# Reading a minibinder's interface with ribonuclease P protein component 2

The target is ribonuclease P protein component 2: MADKPKTLPPTLREKKRYLAFEIISEKPLRFDAIVDAFWNALLTLLGELGTARTNVWFVKDAWDEKRQRGLVRCGHVQVENVRVALALITSIGGVRVIPHSLGVSGTMEGARKKFLGERTLKDFADET

The starting binder is a helical protein of 64 residues: QKRIKLLFKGIYEQAKQIKSIPSKKERKELIKHFLKTIEGFLKKNGLKKYSKPTRELIEFFLKQ

Predicted starting complex, target first:
């Protein structure tokens, strides 16, 4: 896990999208378990090369365990692939789940505000 | 091939779980979003020939 990436290829300059999601489940789920399930779903659906092309990144500090809502970042052309991989997860750690997309934003702040109920630039402006 | 069979198995299993939700309103919303998600993926990946079988499977569960 100590590999250092070389010069970034042009494909890493593609636009990013933040997909907000919710997981309906019988019990609260830990972030680690969701990430593992999501990686497995991506690999099953897309294979190793297809999964790598998604450029997914899981936003740990956006995970709300009580509401079971989170964010994942991916390349803008990959949103449908990531959305279906999520939707096809039926169980995590023996717990039945129904994941679904809440929406997509081009910015993390937009996704947090629109779909996760988080405070906005107004909070920052009020500090002046 | 193998990935298509896994896709349909996943569609079937998730549709079964959504059907088991007691709230009719919640079931309808989740099925609607699920179908839209699958159809978007099929279209994006040149798999439109599976759209009709997917819709028929999901609509069958809605009628039960």
């Amino acid at each position: 896990m100590a590999d250092k990436p070389k010069t970034l290829p042009p494909t890493l300059r593609e636009k990013k999208r933040y997909l907000a999601f919710e997981i309906i489940s019988e019990k609260p789920l830990r972030f680690d378990a969701i990430v593992d399930a999501f990686w497995n779903a991506l690999l099953t659906l897309l294979g190793e090369l297809g999964t790598a092309r998604t450029n997914v990144w899981f936003v740990k500090d956006a995970w709300d365990e009580k509401r079971q809502r989170g964010l994942v970042r991916c390349g803008h052309v990959q949103v449908e692939n990531v959305r279906v991989a999520l939707a096809l997860i039926t169980s995590i750690g023996g717990v039945r789940v129904i994941p679904h997309s809440l929406g997509v934003s081009g910015t993390m702040e937009g996704a947090r505000k629109k779909f996760l109920g988080e405070r906005t630039l107004k909070d920052f402006a009020d500090e002046t | 091939q193998k990935r298509i069979k896994l896709l349909f198995k996943g569609i079937y299993e998730q549709a079964k779980q959504i059907k088991s939700i007691p709230s009719k309103k919640e079931r309808k919303e989740l099925i609607k979003h699920f179908l839209k998600t699958i159809e978007g993926f099929l279209k994006k990946n040149g798999l439109k020939k599976y759209s009709k079988p997917t819709r028929e499977l999901i609509e069958f569960f809605l009628k039960q």

The site combines helices, strands and a loop. The binder's first helix lies by target Thr90 and Ile98, while its second runs from target Ile24 and His100 across Leu88 and Val84 to Asn81 and Leu45. All structures here are models, and all effects on binding are predicted from them rather than measured.

Each mutant is built on the running best, initially the starting binder, and compared with it.

## 1. L30K

Binder Leu30, in the second helix, rests against target Ile24 and His100. How would you describe the impact of L30K on binding?

Result: Negative, the prediction says. Lys30 keeps Ile24 but loses His100, although binder Ile38 gains contact with target Val84. A flexible, charged side chain probably covers this patch less well than leucine.

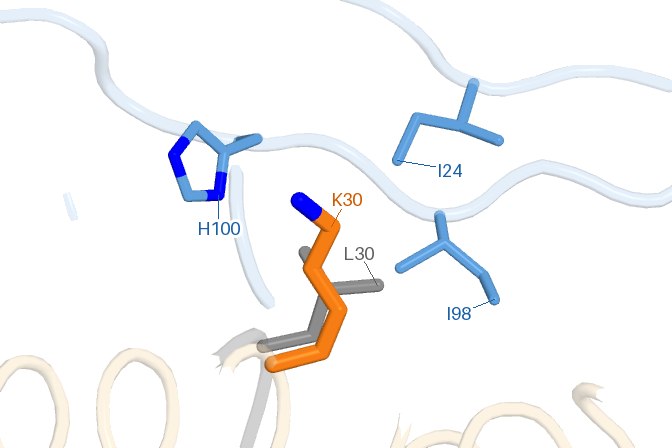
L30K beside target Ile24, Ile98 and His100, with the old side chain gray, the new one orange and target residues blue. Throughout, dashed lines are the polar contacts of just the one model drawn; the text goes by what most predictions agree on, which may be fewer bonds.

## 2. R3Q, E13L and Q17M

In the binder's first helix, Arg3 grazes target Thr44 through Gly47, and Glu13 grazes Thr90. Binder Gln17 hydrogen-bonds to the backbone of target Thr90 and Val97 and lies against Arg96 and Ile98. How do these substitutions change affinity?

Result: They are predicted to lower it. Gln3 and Leu13 remain marginal. Met17 keeps the packing but has no amide for the hydrogen bonds. That loss is a plausible cause, though the substitutions are not separated.

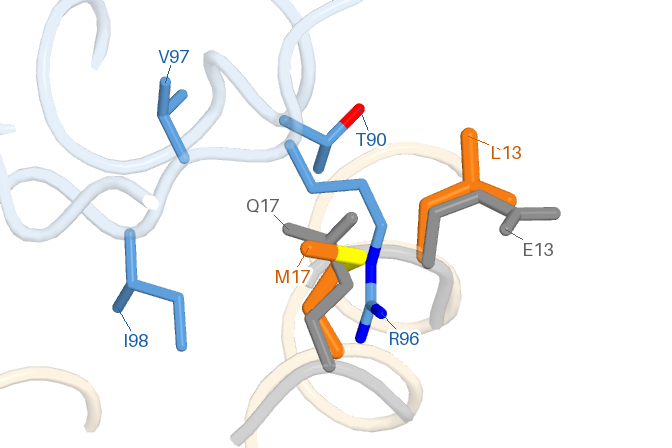
Q17M and E13L near target Thr90, Arg96, Val97 and Ile98.

## 3. L7R

Binder Leu7, in the first helix, only brushes target Leu45 and Leu88. Would you tag L7R better, worse or a tie?

Result: A predicted tie, so Leu7 stays. Arg7 makes no lasting target contact, and the leucine apparently had little to lose.

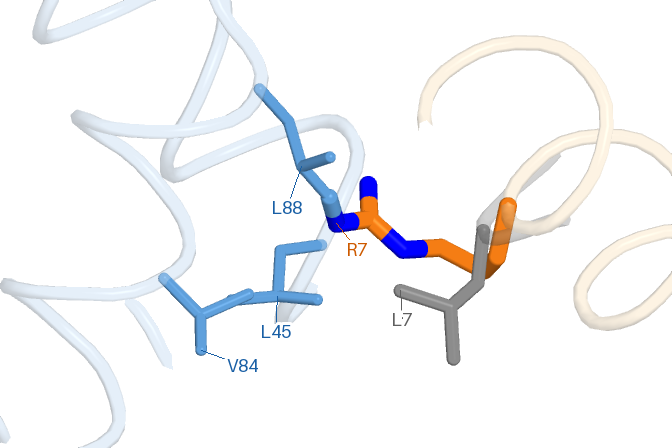
L7R near target Leu45, Val84 and Leu88.

## 4. Q17N, E26R and I38V

Binder Gln17 bonds to the target backbone. In the second helix, Glu26 skims target Ile24, and Ile38 skims Val84 and Leu88. What would you anticipate from these substitutions?

Result: Essentially no computed change, and none is kept. Asn17 preserves the bonds to Thr90 and Val97, suggesting that a shorter amide can do the job. Arg26 and Val38 stay peripheral.

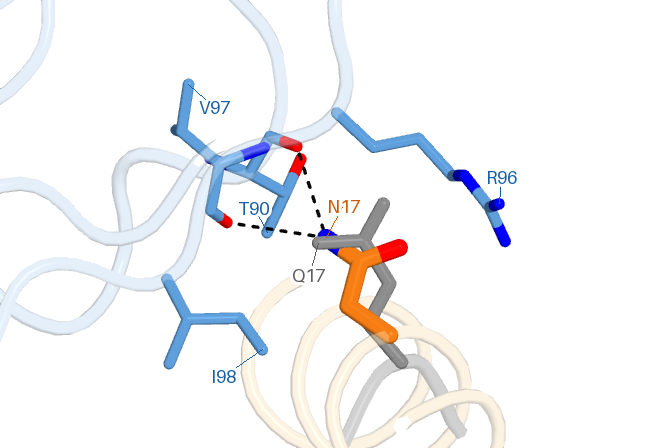
Q17N beside target Thr90, Arg96, Val97 and Ile98.

## 5. G40H

Binder Gly40, in the second helix, is just within reach of target Glu80. Is G40H a stronger or weaker binder than the running best?

Result: Weaker, as modelled. His40 settles against Glu80, and binder Ile38 against target Val84. These added contacts do not explain the decline.

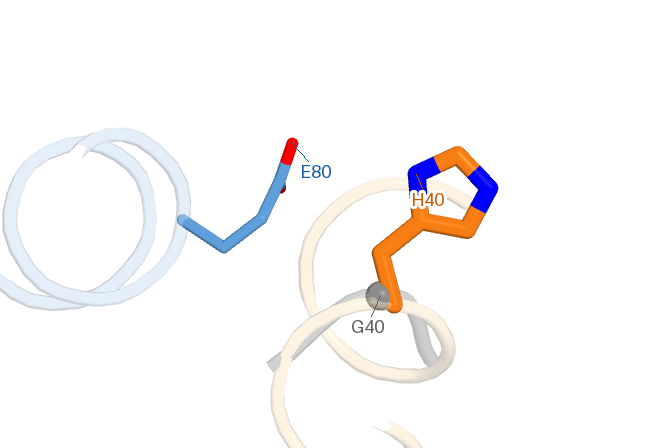
G40H beside target Glu80.

## 6. N45M

Binder Asn45, at the end of the second helix, hydrogen-bonds to target Asn81. Does N45M make the binder less sticky?

Result: Yes, it is predicted to be less sticky. Met45 finds no stable contact. Asparagine can both donate and accept hydrogen bonds, and methionine likely offers nothing to replace that pairing.

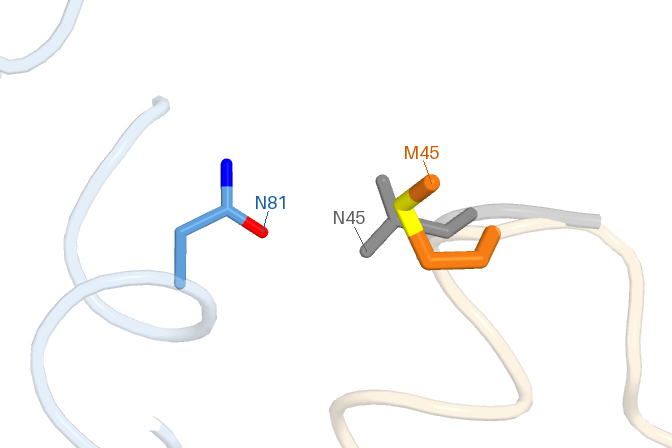
N45M near target Asn81.

## 7. F41I

Binder Phe41, in the second helix, nestles against target Leu45, Asn81 and Val84. What impact would F41I have on binding?

Result: Strongly negative, in the prediction. The mutant cannot be placed reliably on the target, so its contacts are unknown. Isoleucine is hydrophobic too, but presumably lacks the reach and flat face needed to span these residues.

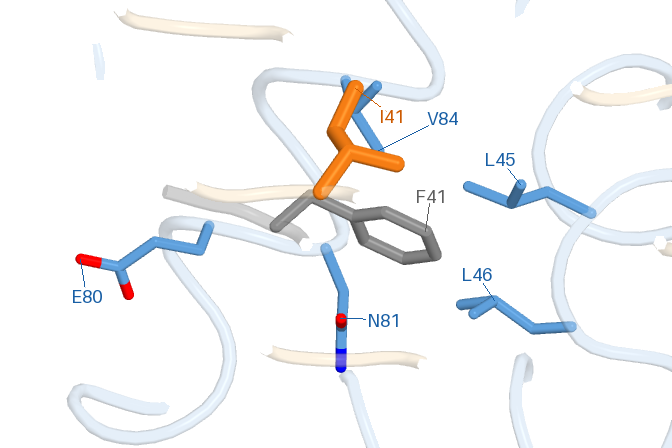
F41I, laid onto the earlier design's pose, with target Leu45, Leu46, Glu80, Asn81 and Val84.

## 8. R3M

Binder Arg3 makes only glancing contact with target Thr44, Leu45, Leu46 and Gly47. How does R3M change affinity?

Result: It is predicted to raise it, and this mutant becomes the running best. Met3 lies against Leu45. A flexible, nonpolar side chain probably suits this leucine-rich edge better than charged arginine or the polar glutamine of mutant 2.

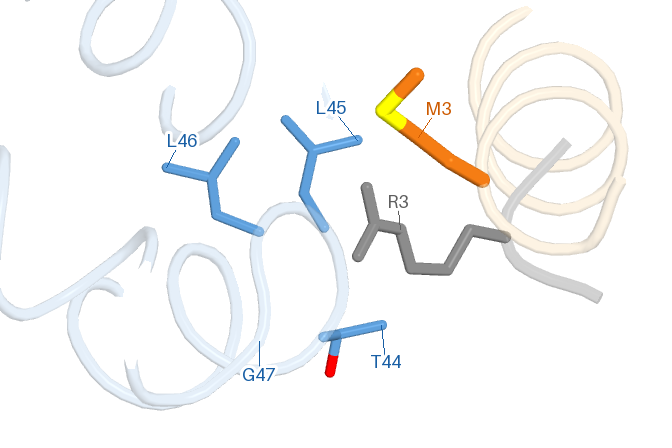
R3M beside target Thr44, Leu45, Leu46 and Gly47.

## 9. L6I, H33N and K48E

Binder Leu6, in the first helix, brushes target Thr44. His33 in the second helix and Lys48 in the third have no persistent target contact. Is this mutant better, worse or a tie?

Result: Better, by prediction, and all three substitutions join the running best. Ile6 fits against Thr44 and Leu45, Asn33 hydrogen-bonds to the backbone of target Ser101, and Glu48 makes no steady contact. Either new interaction could help, but no substitution can be credited alone.

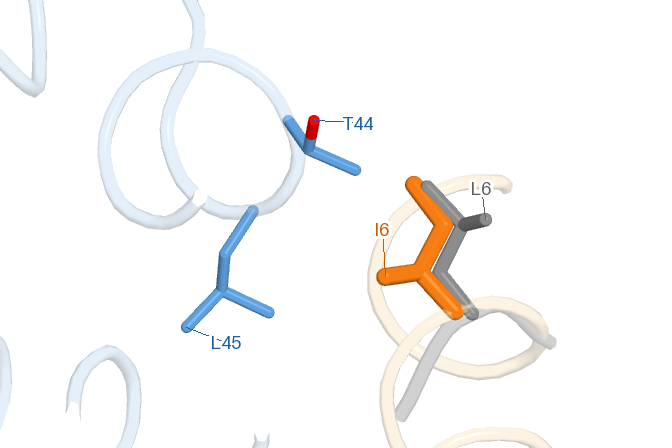
L6I beside target Thr44 and Leu45.

## 10. I38Y

Binder Ile38 now only skims target Val84. If you tried I38Y, what would you expect?

Result: A predicted decline. Tyr38 merely grazes Val84 and Ala87, while binder Met3 loses target Leu45 and binder Phe34 loses target Leu88. Since the smaller valine was tolerated in mutant 4, the bulky ring may be disturbing the fit.

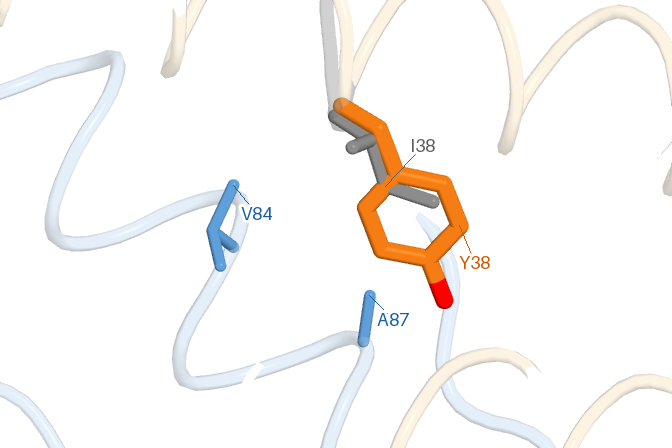
I38Y near target Val84 and Ala87.

## 11. Q17F, I21L and F41Y

Binder Gln17 bonds to the backbone of target Thr90 and Val97. Binder Ile21, in a loop, touches target Ile98, and binder Phe41 spans target Leu45, Asn81 and Val84. Is this mutant stronger or weaker than the running best?

Result: Far weaker, as computed. Phe17 retains packing without the hydrogen bonds, and Leu21 keeps Ile98. Tyr41 loses target Leu45, as do binder Met3 and Ile6. The missing bonds and the added hydroxyl at 41 are both suspects, but their shares are unknown.

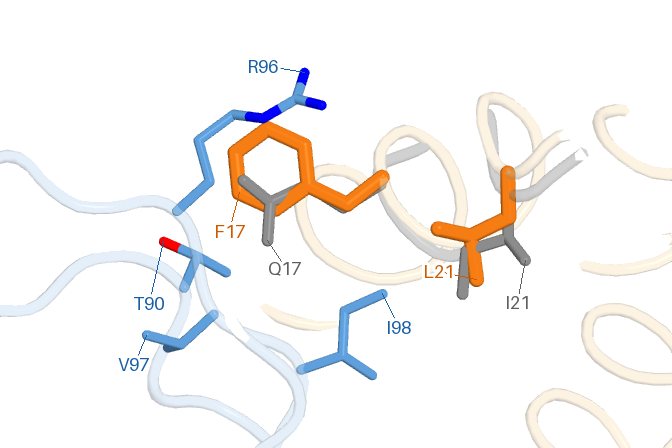
Q17F and I21L near target Thr90, Arg96, Val97 and Ile98.

## 12. K2R, N33T and T37A

Binder Lys2, in the first helix, has no regular target partner. In the second helix, Asn33 bonds to the backbone of target Ser101, and Thr37 rests against Arg83 and Val84. Does this mutant become less sticky?

Result: No, it is predicted to be about equally sticky, and is set aside. Arg2 bonds to the backbone of target Thr44, Thr33 trades Ser101 for a hydrogen bond and packing with His100, and Ala37 keeps only Arg83. Binder Met3 and Phe34 lose their leucine partners, so gains and losses may cancel.

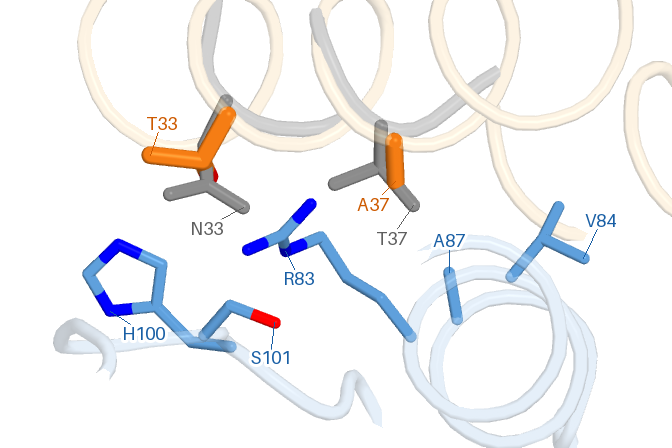
T37A and N33T near target Arg83, Val84, Ala87, His100 and Ser101.

## 13. E56D

Binder Glu56, in the third helix, sits clear of the target. How would you describe the impact of E56D?

Result: Negligible, in the model, so Glu56 stays. Asp56 keeps the charge and is likewise out of contact, which probably explains the tie.

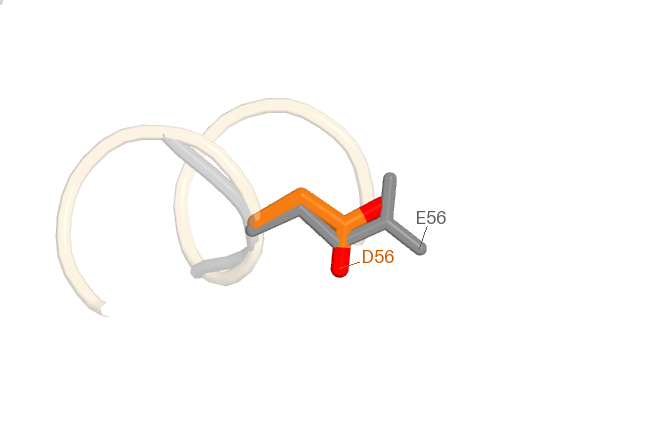
E56D, with no target residue close enough to be drawn.

## 14. G10N

Binder Gly10, in the first helix, lightly meets target Leu88. How does G10N change affinity?

Result: It is expected to lower it. Asn10 presses against Leu88, and binder Asn33 gains target His100, but binder Ile6 loses target Leu45. A polar amide may be a poor neighbor for leucine, or glycine may let the helix lie closer.

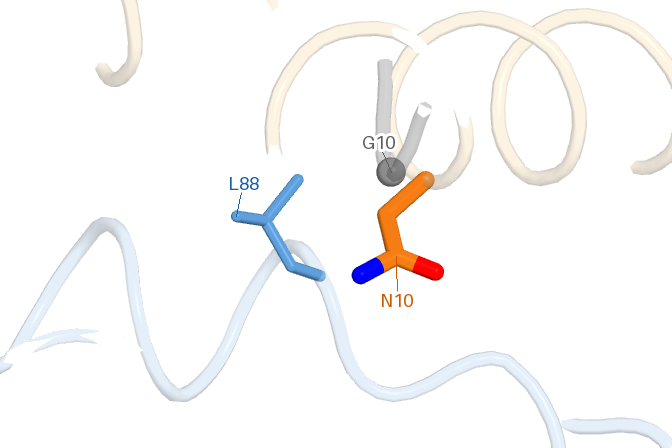
G10N beside target Leu88.

## 15. T37A

Binder Thr37, which touches target Arg83 and Val84, now changes alone. Is T37A better, worse or a tie?

Result: A computed tie, and Thr37 stays. Ala37 keeps Arg83 and gives up Val84, so that contact seems dispensable. Binder Met3 also slips off target Leu45, a warning against treating any modelled contact as the whole explanation of an outcome.

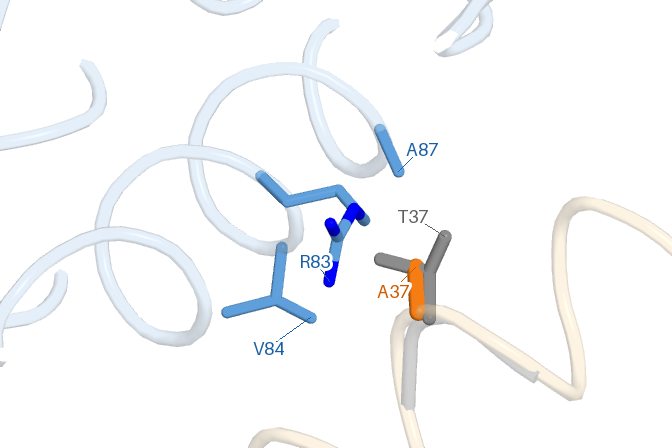
T37A near target Arg83, Val84 and Ala87.

## 16. S20A

Binder Ser20, at the end of the first helix, has no sustained target contact. What would you anticipate from S20A?

Result: Essentially no predicted change, so Ser20 remains. Ala20 is equally uninvolved, and the hydroxyl appears unimportant to the interface.

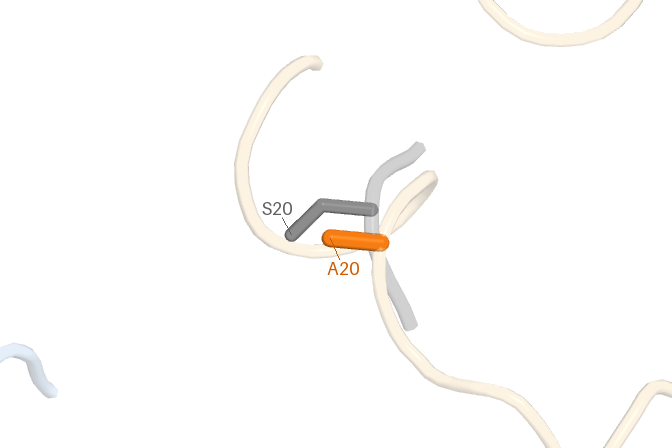
S20A, with no target residue near enough to be drawn.

## 17. K2R, Q17N and K44A

Binder Lys2 lacks a partner, Gln17 bonds to the target backbone, and Lys44, in the second helix, lies along target Val77 and Glu80. Is this mutant stronger or weaker than the running best?

Result: Neither, it is predicted to be about on par, and is not kept. Arg2 again bonds to the backbone of target Thr44, and Asn17 again preserves the bonds to Thr90 and Val97. Ala44 keeps only Glu80, and binder Met3 loses target Leu45. Small gains may offset small losses.

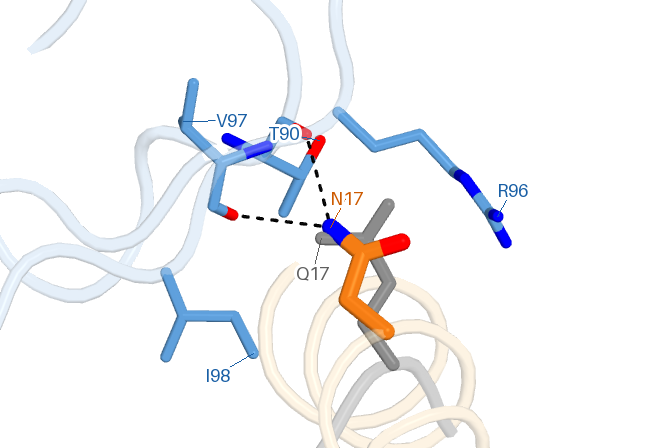
Q17N with target Thr90, Arg96, Val97 and Ile98.

## What this target wants

The overall best is mutant 9, which carries R3M, L6I, H33N and K48E. It is predicted to bind better than the start, with a confidently modelled interface.

Its sequence is: QKMIKILFKGIYEQAKQIKSIPSKKERKELIKNFLKTIEGFLKKNGLEKYSKPTRELIEFFLKQ

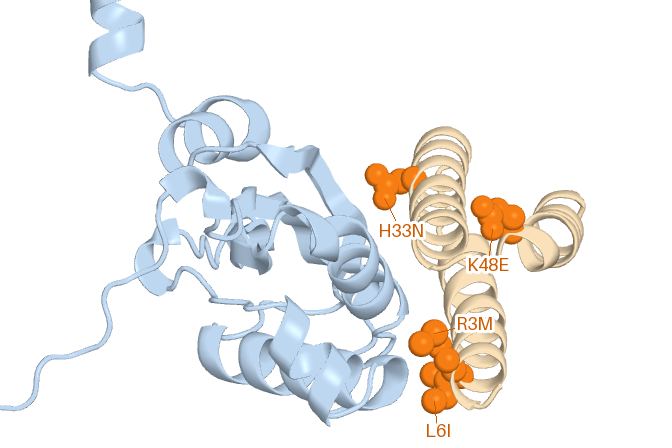
The final complex, with the target pale blue, the binder pale orange and side chains that differ from the start as orange spheres.

The predictions favor a hydrophobic surface bordered by hydrogen bonds. Binder Phe41 appears central, covering target Leu45 and Val84, and nonpolar side chains at binder positions 3 and 6 extend that cover around Leu45. Binder Leu30 suits target Ile24 and His100. Binder Ile18 and Ile21 meet target Ile98, and Phe34 meets Ala87 and Leu88, though none of these is tested alone.

For polar contacts, the predictions favor an amide at binder position 17, glutamine or asparagine, facing the backbone of target Thr90 and Val97, and binder Asn45 paired with target Asn81. Binder Gln14, never varied, bonds to the backbone of target Ala87 and Ile89. Small polar residues at binder position 33 can reach target Ser101 or His100.

They disfavor replacing binder Phe41, removing the amides at 17 or 45, putting lysine at 30, and enlarging Gly10, Ile38 or Gly40 in the ways tried. Binder positions 7, 20, 37 and 56 tolerate the substitutions tested, with no predicted gain.